User: The target is a bacterial RNA-binding S4 domain-containing protein, or one domain of it. Where does this antibody Fv sit on it?

Target: MPESGKSFNFEKTVPMRTFTLSGYPYIQLNQLMKLLGLAETGGEANLEITSGHVKVNGQVELQKRKKLFPGDRVDFNSETIIIAGE

Starting Fv: VH: EVQLVQSGAEVKKPGESLKISCKGSGYTSTDYQYGWVRQMPGKGLEWMGEIELINSYTEYSPSFQGQVTISADKSITTAYLQWSSLKASDTAMYYCARLEGSDLDTFESWGQGTLVTVSS VL: DIVMTQTPLSSPVTLGQPASISCRSSQSLRGFFGKTFLSWLQQRPGQPPRLLIYEASKRFSGVPDRFSGSGAGTDFTLKISRVEAEDVGVYYCMQGTEDPFTFGGGTKVEIK

Structure prediction before any mutation:
């Protein structure tokens, strides 16, 4: 039997979602996490951020109200979110 | 009960430095934002900026970026507003205010104000 | 920046009569969770501001029910159903939708 289909879902197949600002100039990081269901509450989102579990543009982000603009990338729990203007 | 107590009135000359304070009491959480609001004599309110107490991250109004420094000491629940070189146009009342709740973008609690007078 | 325009600048009112203050924003104040980030503040003479209304229409704790807020999008109104002597002061609208947070120019309520 061939040894096929073996793969690592390391960084190569990370699920990607796009969040569209829809006319808003930005969204705050904690707002994004709550809105997308990555956290159930604002307090839970804040805790994940201040605990160092969230990255923005490849860097650990500790600012709860970090402004996210078009082109920004958020990584959390093996999910990647790309911020888009429209 | 939550209270914001600001440092006393100041009379200064142009070019002098100044640091005023706003001390919170009542609850011990550091998960609050402290904002600073200017009111020039006979004028309206202007948001200057804010600080997240737990992490010391600041936001400034573009009108005040580079004009003042906002800082905090979370161990004593105190926020600061600081000028390196005062101008006569800095004469105003300065209020601190505290944002309460993670989803509310308004200031629920206000300090009594600090009057700053800058004159030669 | 979101510009907040208040009218009137001054509202002299007979005691016991209603007062109405308008606030218009240069863009919608509707946030991502269907909330409207519009607040009303009262500043009595010689006092700091205090919160009256948040989310356009919700009275803050301890605020008398003669104060009511309404509006959506870009047009908002604060009403005082029967003005009392203690209601003298300047009223400000404020937006918390985006930085910088901005205020209306204020409306002075006074007894004529």
């Amino acid at each position: 039997m061939p040894e096929s289909g073996k793969s690592f879902n390391f960084e190569k197949t990370v699920p990607m979602r796009t969040f569209t600002l829809s006319g808003y100039p930005y969204i705050q990081l904690n707002q994004l996490m709550k809105l997308l269901g990555l956290a159930e509450t604002g307090g839970e989102a804040n805790l994940e951020i201040t605990s160092g579990h969230v990255k923005v543009n490849g860097q650990v982000e500790l600012q709860k109200r970090k402004k996210l603009f078009p082109g920004d990338r958020v990584d959390f729990n093996s999910e990647t979110i790309i911020i888009a203007g429209e | 009960e939550v209270q914001l107590v600001q440092s006393g009135a100041e009379v200064k000359k142009p070019g002098e430095s100044l640091k005023i304070s706003c001390k919170g009491s009542g609850y011990t959480s550091t998960d609050y934002q402290y904002g600073w609001v200017r009111q020039m004599p006979g004028k309206g309110l202007e948001w200057m900026g804010e600080i997240e107490l737990i992490n010391s991250y600041t936001e400034y109004s573009p009108s005040f970026q580079g004009q003042v420094t906002i800082s905090a000491d979370k161990s004593i629940t105190t926020a600061y507003l600081q000028w390196s070189s005062l101008k006569a146009s800095d004469t105003a009342m300065y209020y601190c205010a505290r944002l309460e709740g993670s989803d509310l973008d308004t200031f629920e609690s206000w300090g009594q104000g600090t009057l700053v007078t800058v004159s030669s | 920046d979101i510009v907040m325009t208040q009218t009137p600048l001054s509202s002299p009112v007979t005691l016991g009569q209603p007062a109405s203050i308008s606030c218009r924003s240069s863009q919608s104040l509707r946030g991502f969770f269907g909330k409207t980030f519009l607040s009303w503040l009262q500043q009595r003479p010689g006092q700091p501001p205090r919160l009256l209304i948040y989310e356009a229409s919700k009275r803050f704790s301890g605020v008398p029910d003669r104060f009511s807020g309404s509006g959506a999008g870009t047009d908002f109104t604060l009403k005082i159903s029967r003005v009392e002597a203690e209601d003298v002061g300047v009223y400000y609208c404020m937006q918390g939708t985006e930085d910088p947070f901005t205020f209306g120019g204020g409306t002075k309520v006074e007894i004529k």

Model: VH is modelled against a basic loop carrying target K64, R65 and K67, and VL against a hydrophobic patch including F19, Y24, I27 and L35. Numbering is sequential along each chain. All structures are computed, and each effect comes from comparing predicted interfaces, with nothing measured.

User: The first round makes two VL substitutions, F to Y at position 33 and F to Q at position 101. What happens?

Model: VL F33 rests against target Q31, K34 and L35, while F101 grazes R65. The pair is predicted to be neutral, so the start remains the current lead. Y33 keeps those contacts and adds a hydrogen bond to the Q31 backbone, while Q101 has no stable partner. Both changes may be minor, or they may cancel.

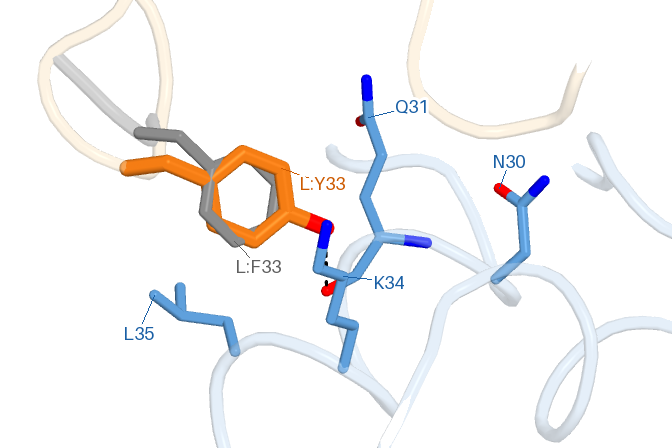
VL F to Y at position 33 near target Q31, K34 and L35, with the old side chain gray, the new orange and the target blue. These views use one predicted model apiece and draw its polar contacts as dashes; the discussion ignores those that don't recur across predictions.

User: And F to Y at VL position 101 alone?

Model: Replacing the ring that grazes target R65 leaves the design about as likely to bind, by the model. Y101 hydrogen-bonds to R65, but VL K35 comes near target K34, and repulsion may offset the gain.

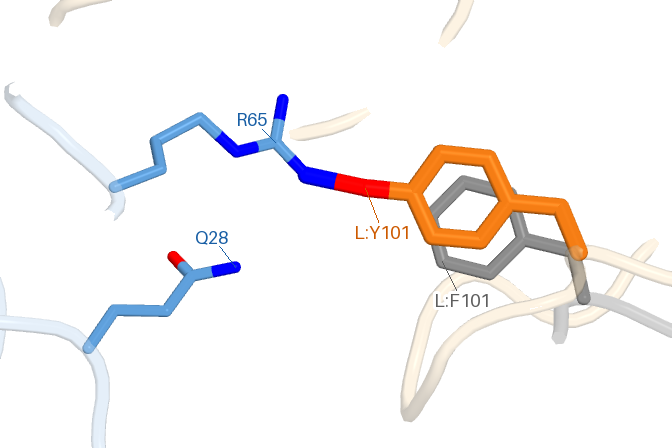
VL F to Y at position 101, with target Q28 and R65.

User: What about E to Y at position 50 and L to Q at position 99, both in VH?

Model: E50 brushes target R65, and L99 lies against it. This round is predicted to be deleterious. The variant has no reliable placement on the target, so contacts cannot explain the result or single out either substitution.

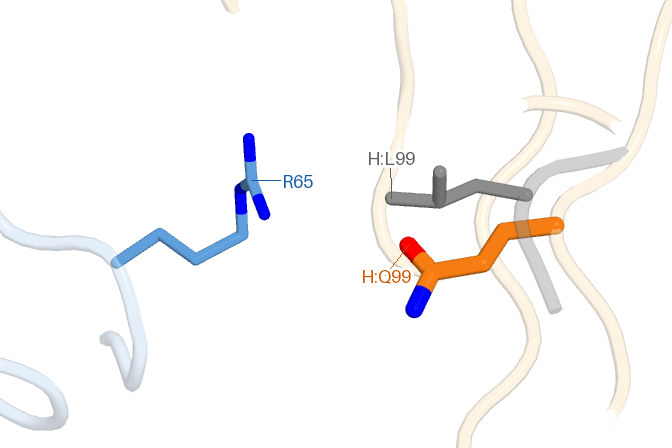
VH L to Q at position 99, overlaid on the earlier pose beside target R65.

User: Suppose VH takes E to L at position 50 and E to D at position 52?

Model: E50 skims target R65, while E52 leans on K64 and hydrogen-bonds to the R65 backbone. The predicted effect is neutral, and the start stays. The pose shifts, however: D52 meets target T50 and forms a salt bridge with K64, while L50 has no lasting contact. Target R65 trades its salt bridge with VH D105 for one with VL D99, among other exchanges that seem to balance.

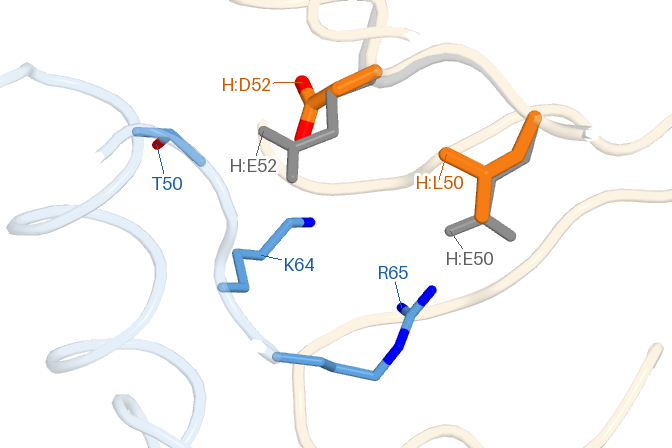
VH E to D at position 52 and E to L at position 50 near target T50, K64 and R65, with the old binder overlaid on the new pose.

User: What does E to H at VH position 52 do?

Model: It replaces the same glutamate that touches target K64 and R65. By the model, this design is far more likely to bind, and it becomes the current lead. The pose shifts, setting H52 against L47 on a target helix. VH Q33 hydrogen-bonds to target N46 and VH E50 pairs with K64, while earlier VH contacts with L62, Q63 and K67 go. A compact, largely uncharged ring probably suits this helix better than an acid.

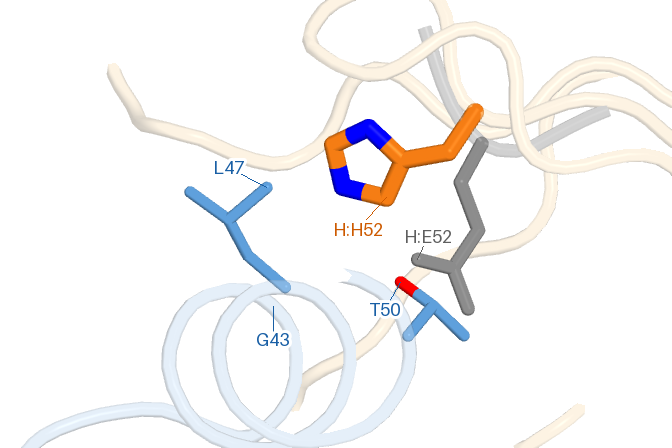
VH E to H at position 52 near target G43, L47 and T50, with the old binder overlaid on the new pose.

User: From there, how do L to E at VH position 99 and F to I at VL position 32 fare?

Model: VH L99 now only grazes target R65, and VL F32 nestles among F19, L21, Y24, I27 and L35. Together they are predicted to be neutral and are not kept. E99 forms a salt bridge with R65, but the smaller I32 loses L21 and L35. Better charge pairing may compensate for poorer hydrophobic coverage.

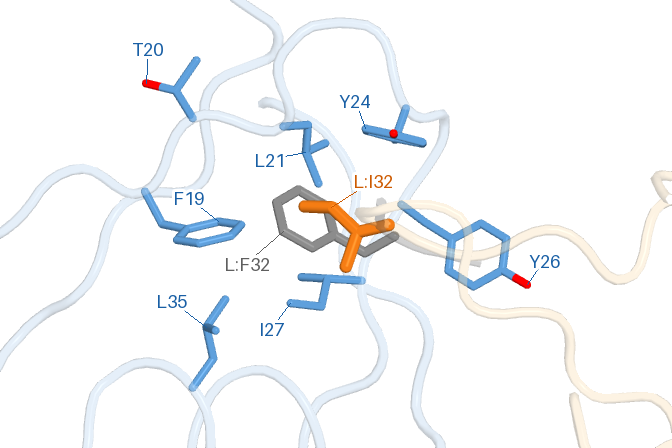
VL F to I at position 32, with target F19, L21, Y24, I27 and L35.

User: And L to Q at VH position 99 with F to Y at VL position 37?

Model: VH L99 brushes target R65, and VL F37 sits against Q31. The model makes this variant less likely to bind. Q99 still brushes R65 and Y37 hydrogen-bonds to Q31. Elsewhere, VH Q33 leaves target N46 for K64, and VH N55 loses its bond to the T50 backbone. Those lost bonds to the helix may outweigh some added packing there.

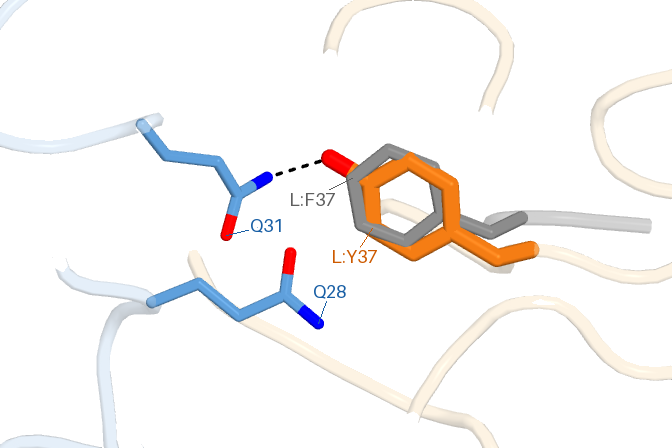
VL F to Y at position 37, with target Q28 and Q31.

User: What of F to L at VL position 33?

Model: In this pose F33 hardly reaches target Y24. The substitution is predicted to be beneficial and joins the current lead. L33 settles against Y24, perhaps because a more flexible side chain fits this edge of the patch better than a rigid ring.

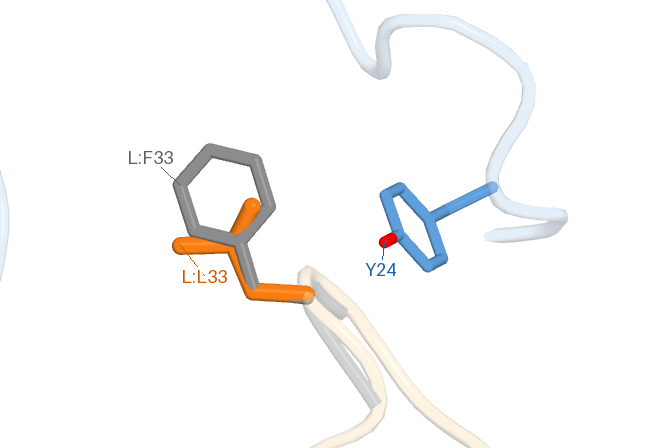
VL F to L at position 33, beside target Y24.

User: Does E to D at VH position 59 matter?

Model: E59 now forms a salt bridge with target K64. Shortening it is neutral in the prediction, so glutamate stays. D59 makes the same bridge, suggesting that reach is not limiting here.

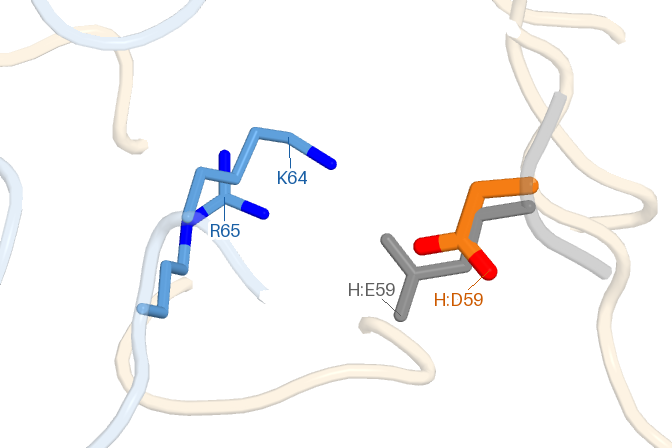
VH E to D at position 59, with target K64 and R65.

User: How about D to S at VH position 105?

Model: D105 lightly touches target Q31 and R65. The variant is about as likely to bind, by the model, and is set aside. S105 only skims R65, so the acid seems to contribute little in this pose.

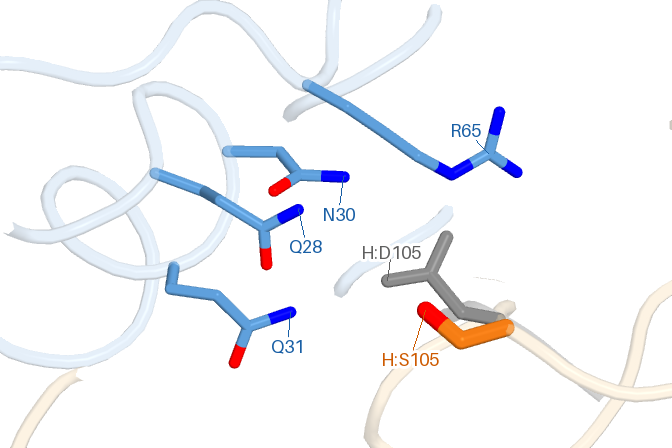
VH D to S at position 105, with target Q31 and R65.

User: In VL, what follows from R to K at position 30 and G to M at position 96?

Model: R30 grazes target Y24 and Y26, and G96 grazes R65. The prediction is neutral, leaving the current lead unchanged. K30 additionally brushes target P25 and M96 brushes Q28, while VH S102 gains a backbone hydrogen bond with target G42. The new side-chain contacts are probably too glancing to matter.

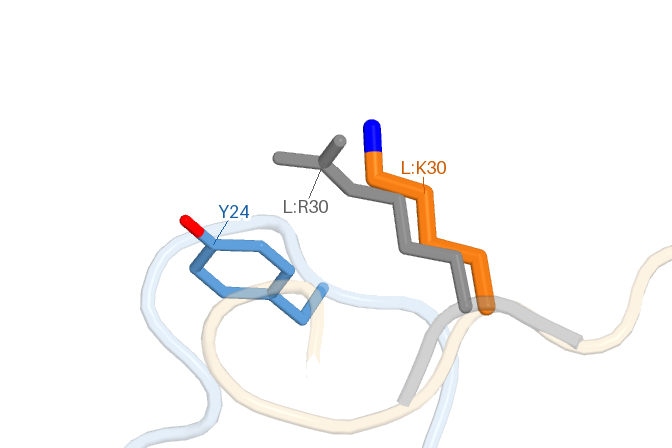
VL R to K at position 30, beside target Y24.

User: And L to R at position 33 with T to L at position 97, also in VL?

Model: L33 lies on target Y24, and the T97 backbone hydrogen-bonds to Q28. The pair is predicted to be beneficial, and both enter the current lead. R33 rests on target L35, and L97 keeps the backbone bond. VH D103 gains a hydrogen bond and packing with target Q31, which VL F37 releases, and the VL R30 backbone bonds to Y26. These indirect gains may explain the result, though neither substitution can be credited alone.

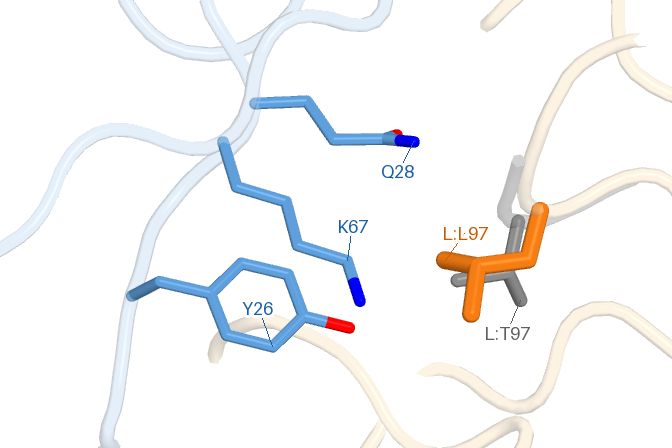
VL T to L at position 97, with target Y26, Q28 and K67.

User: What happens with H to Y at VH position 52?

Model: H52 sits against target L47. With tyrosine the design is less likely to bind, by the model, so histidine stays. Y52 contacts target N46, T50 and K64 instead, and hydrogen bonds from VH Q33 to N46 and the VH S102 backbone to K34 disappear. The larger ring may nudge its neighbours out of place.

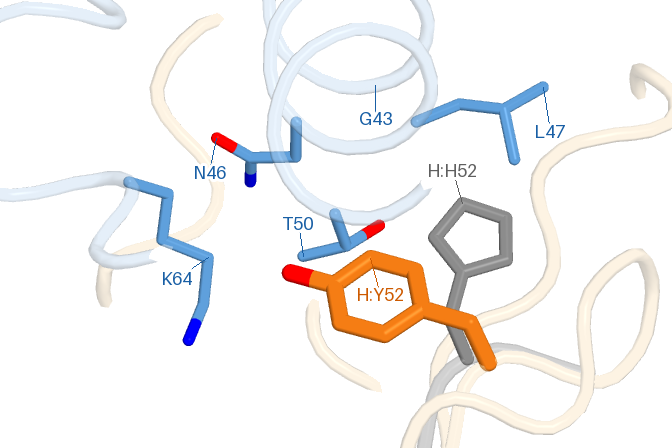
VH H to Y at position 52, with target N46, L47, T50 and K64.

User: What about H to L at position 52 with N to Q at position 55 in VH?

Model: Both old residues touch target L47, and N55 also hydrogen-bonds to T50 and S51. This round is predicted to be strongly deleterious. Yet L52 and Q55 retain those contacts, so the local picture does not explain it. Farther away, VL L97 gains contact with target K67 and VL D99 loses its salt bridge to K64, a loss that may contribute.

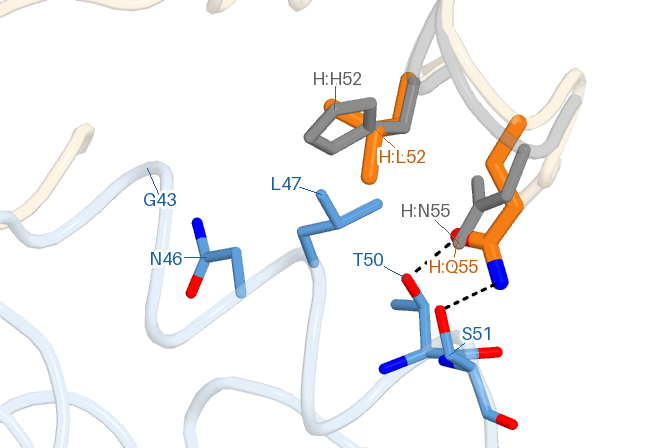
VH N to Q at position 55 and H to L at position 52, with target L47, T50 and S51.

User: How do Y to T at VH position 57 and D to Q at VL position 99 compare?

Model: VH Y57 covers target T50 and L62, and VL D99 forms salt bridges with K64 and R65. The model finds the variant far less likely to bind than the current lead. No dependable pose emerges, so its contacts are unknown. Losing the ring, the charge or both could be responsible.

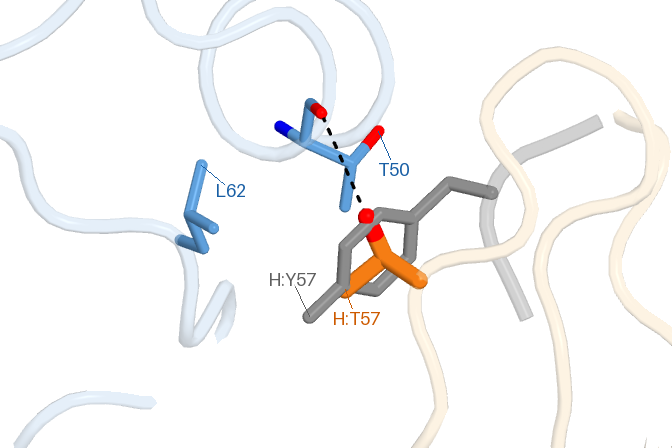
VH Y to T at position 57, with target T50 and L62.

User: And D to G at position 31 with Y to R at position 57 in VH?

Model: D31 just reaches target G43, and Y57 rests on T50 and L62. The predicted effect is deleterious. G31 has no stable contact, R57 still meets T50 and L62, and VL R33 loses target L35. Arginine may be a poor stand-in for a ring near a basic loop, but glycine's flexibility could also matter.

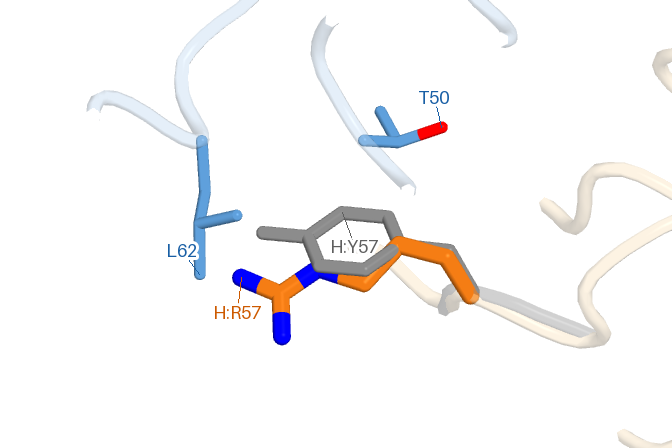
VH Y to R at position 57, with target T50 and L62.

User: Which design comes out best overall?

Model: The one carrying E to H at VH position 52, F to R at VL position 33 and T to L at VL position 97. By the model it is far more likely to bind than the start, and its interface is confidently predicted.

Its sequence: VH: EVQLVQSGAEVKKPGESLKISCKGSGYTSTDYQYGWVRQMPGKGLEWMGEIHLINSYTEYSPSFQGQVTISADKSITTAYLQWSSLKASDTAMYYCARLEGSDLDTFESWGQGTLVTVSS VL: DIVMTQTPLSSPVTLGQPASISCRSSQSLRGFRGKTFLSWLQQRPGQPPRLLIYEASKRFSGVPDRFSGSGAGTDFTLKISRVEAEDVGVYYCMQGLEDPFTFGGGTKVEIK

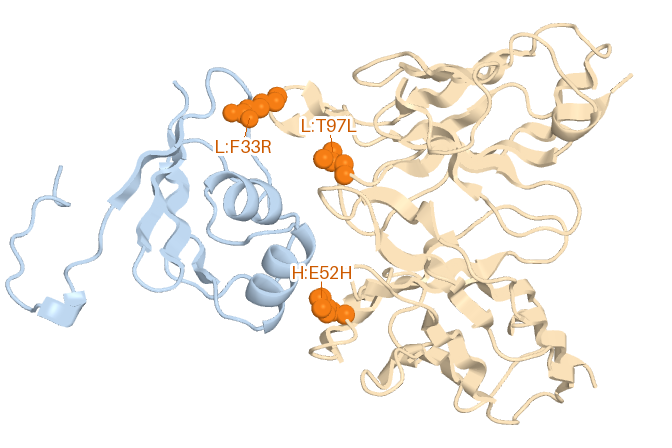
The final complex, with the target pale blue, the binder pale orange and side chains that differ from the start as orange spheres.

User: What does this target want from a binder?

Model: Against the target helix bearing N46, L47, T50 and S51, the predictions favor histidine at VH 52, flanked by hydrogen-bonding Q33 and N55, with aromatic Y57 reaching target L62. They favor acids facing the basic residues: VH E50, VH E59 and VL D99 around target K64 and R65, and VH D103 at K34. VL F32 covers the hydrophobic patch. Beside it, VL 33 does better as leucine, or as arginine together with VL L97.

They disfavor glutamate or tyrosine at VH 52, and VH L52 combined with Q55. Variants that replace VH Y57, neutralize VL D99 or put glutamine at VH 99 also fare worse, though always alongside another substitution. An added hydrogen bond or salt bridge is no guarantee of a predicted gain.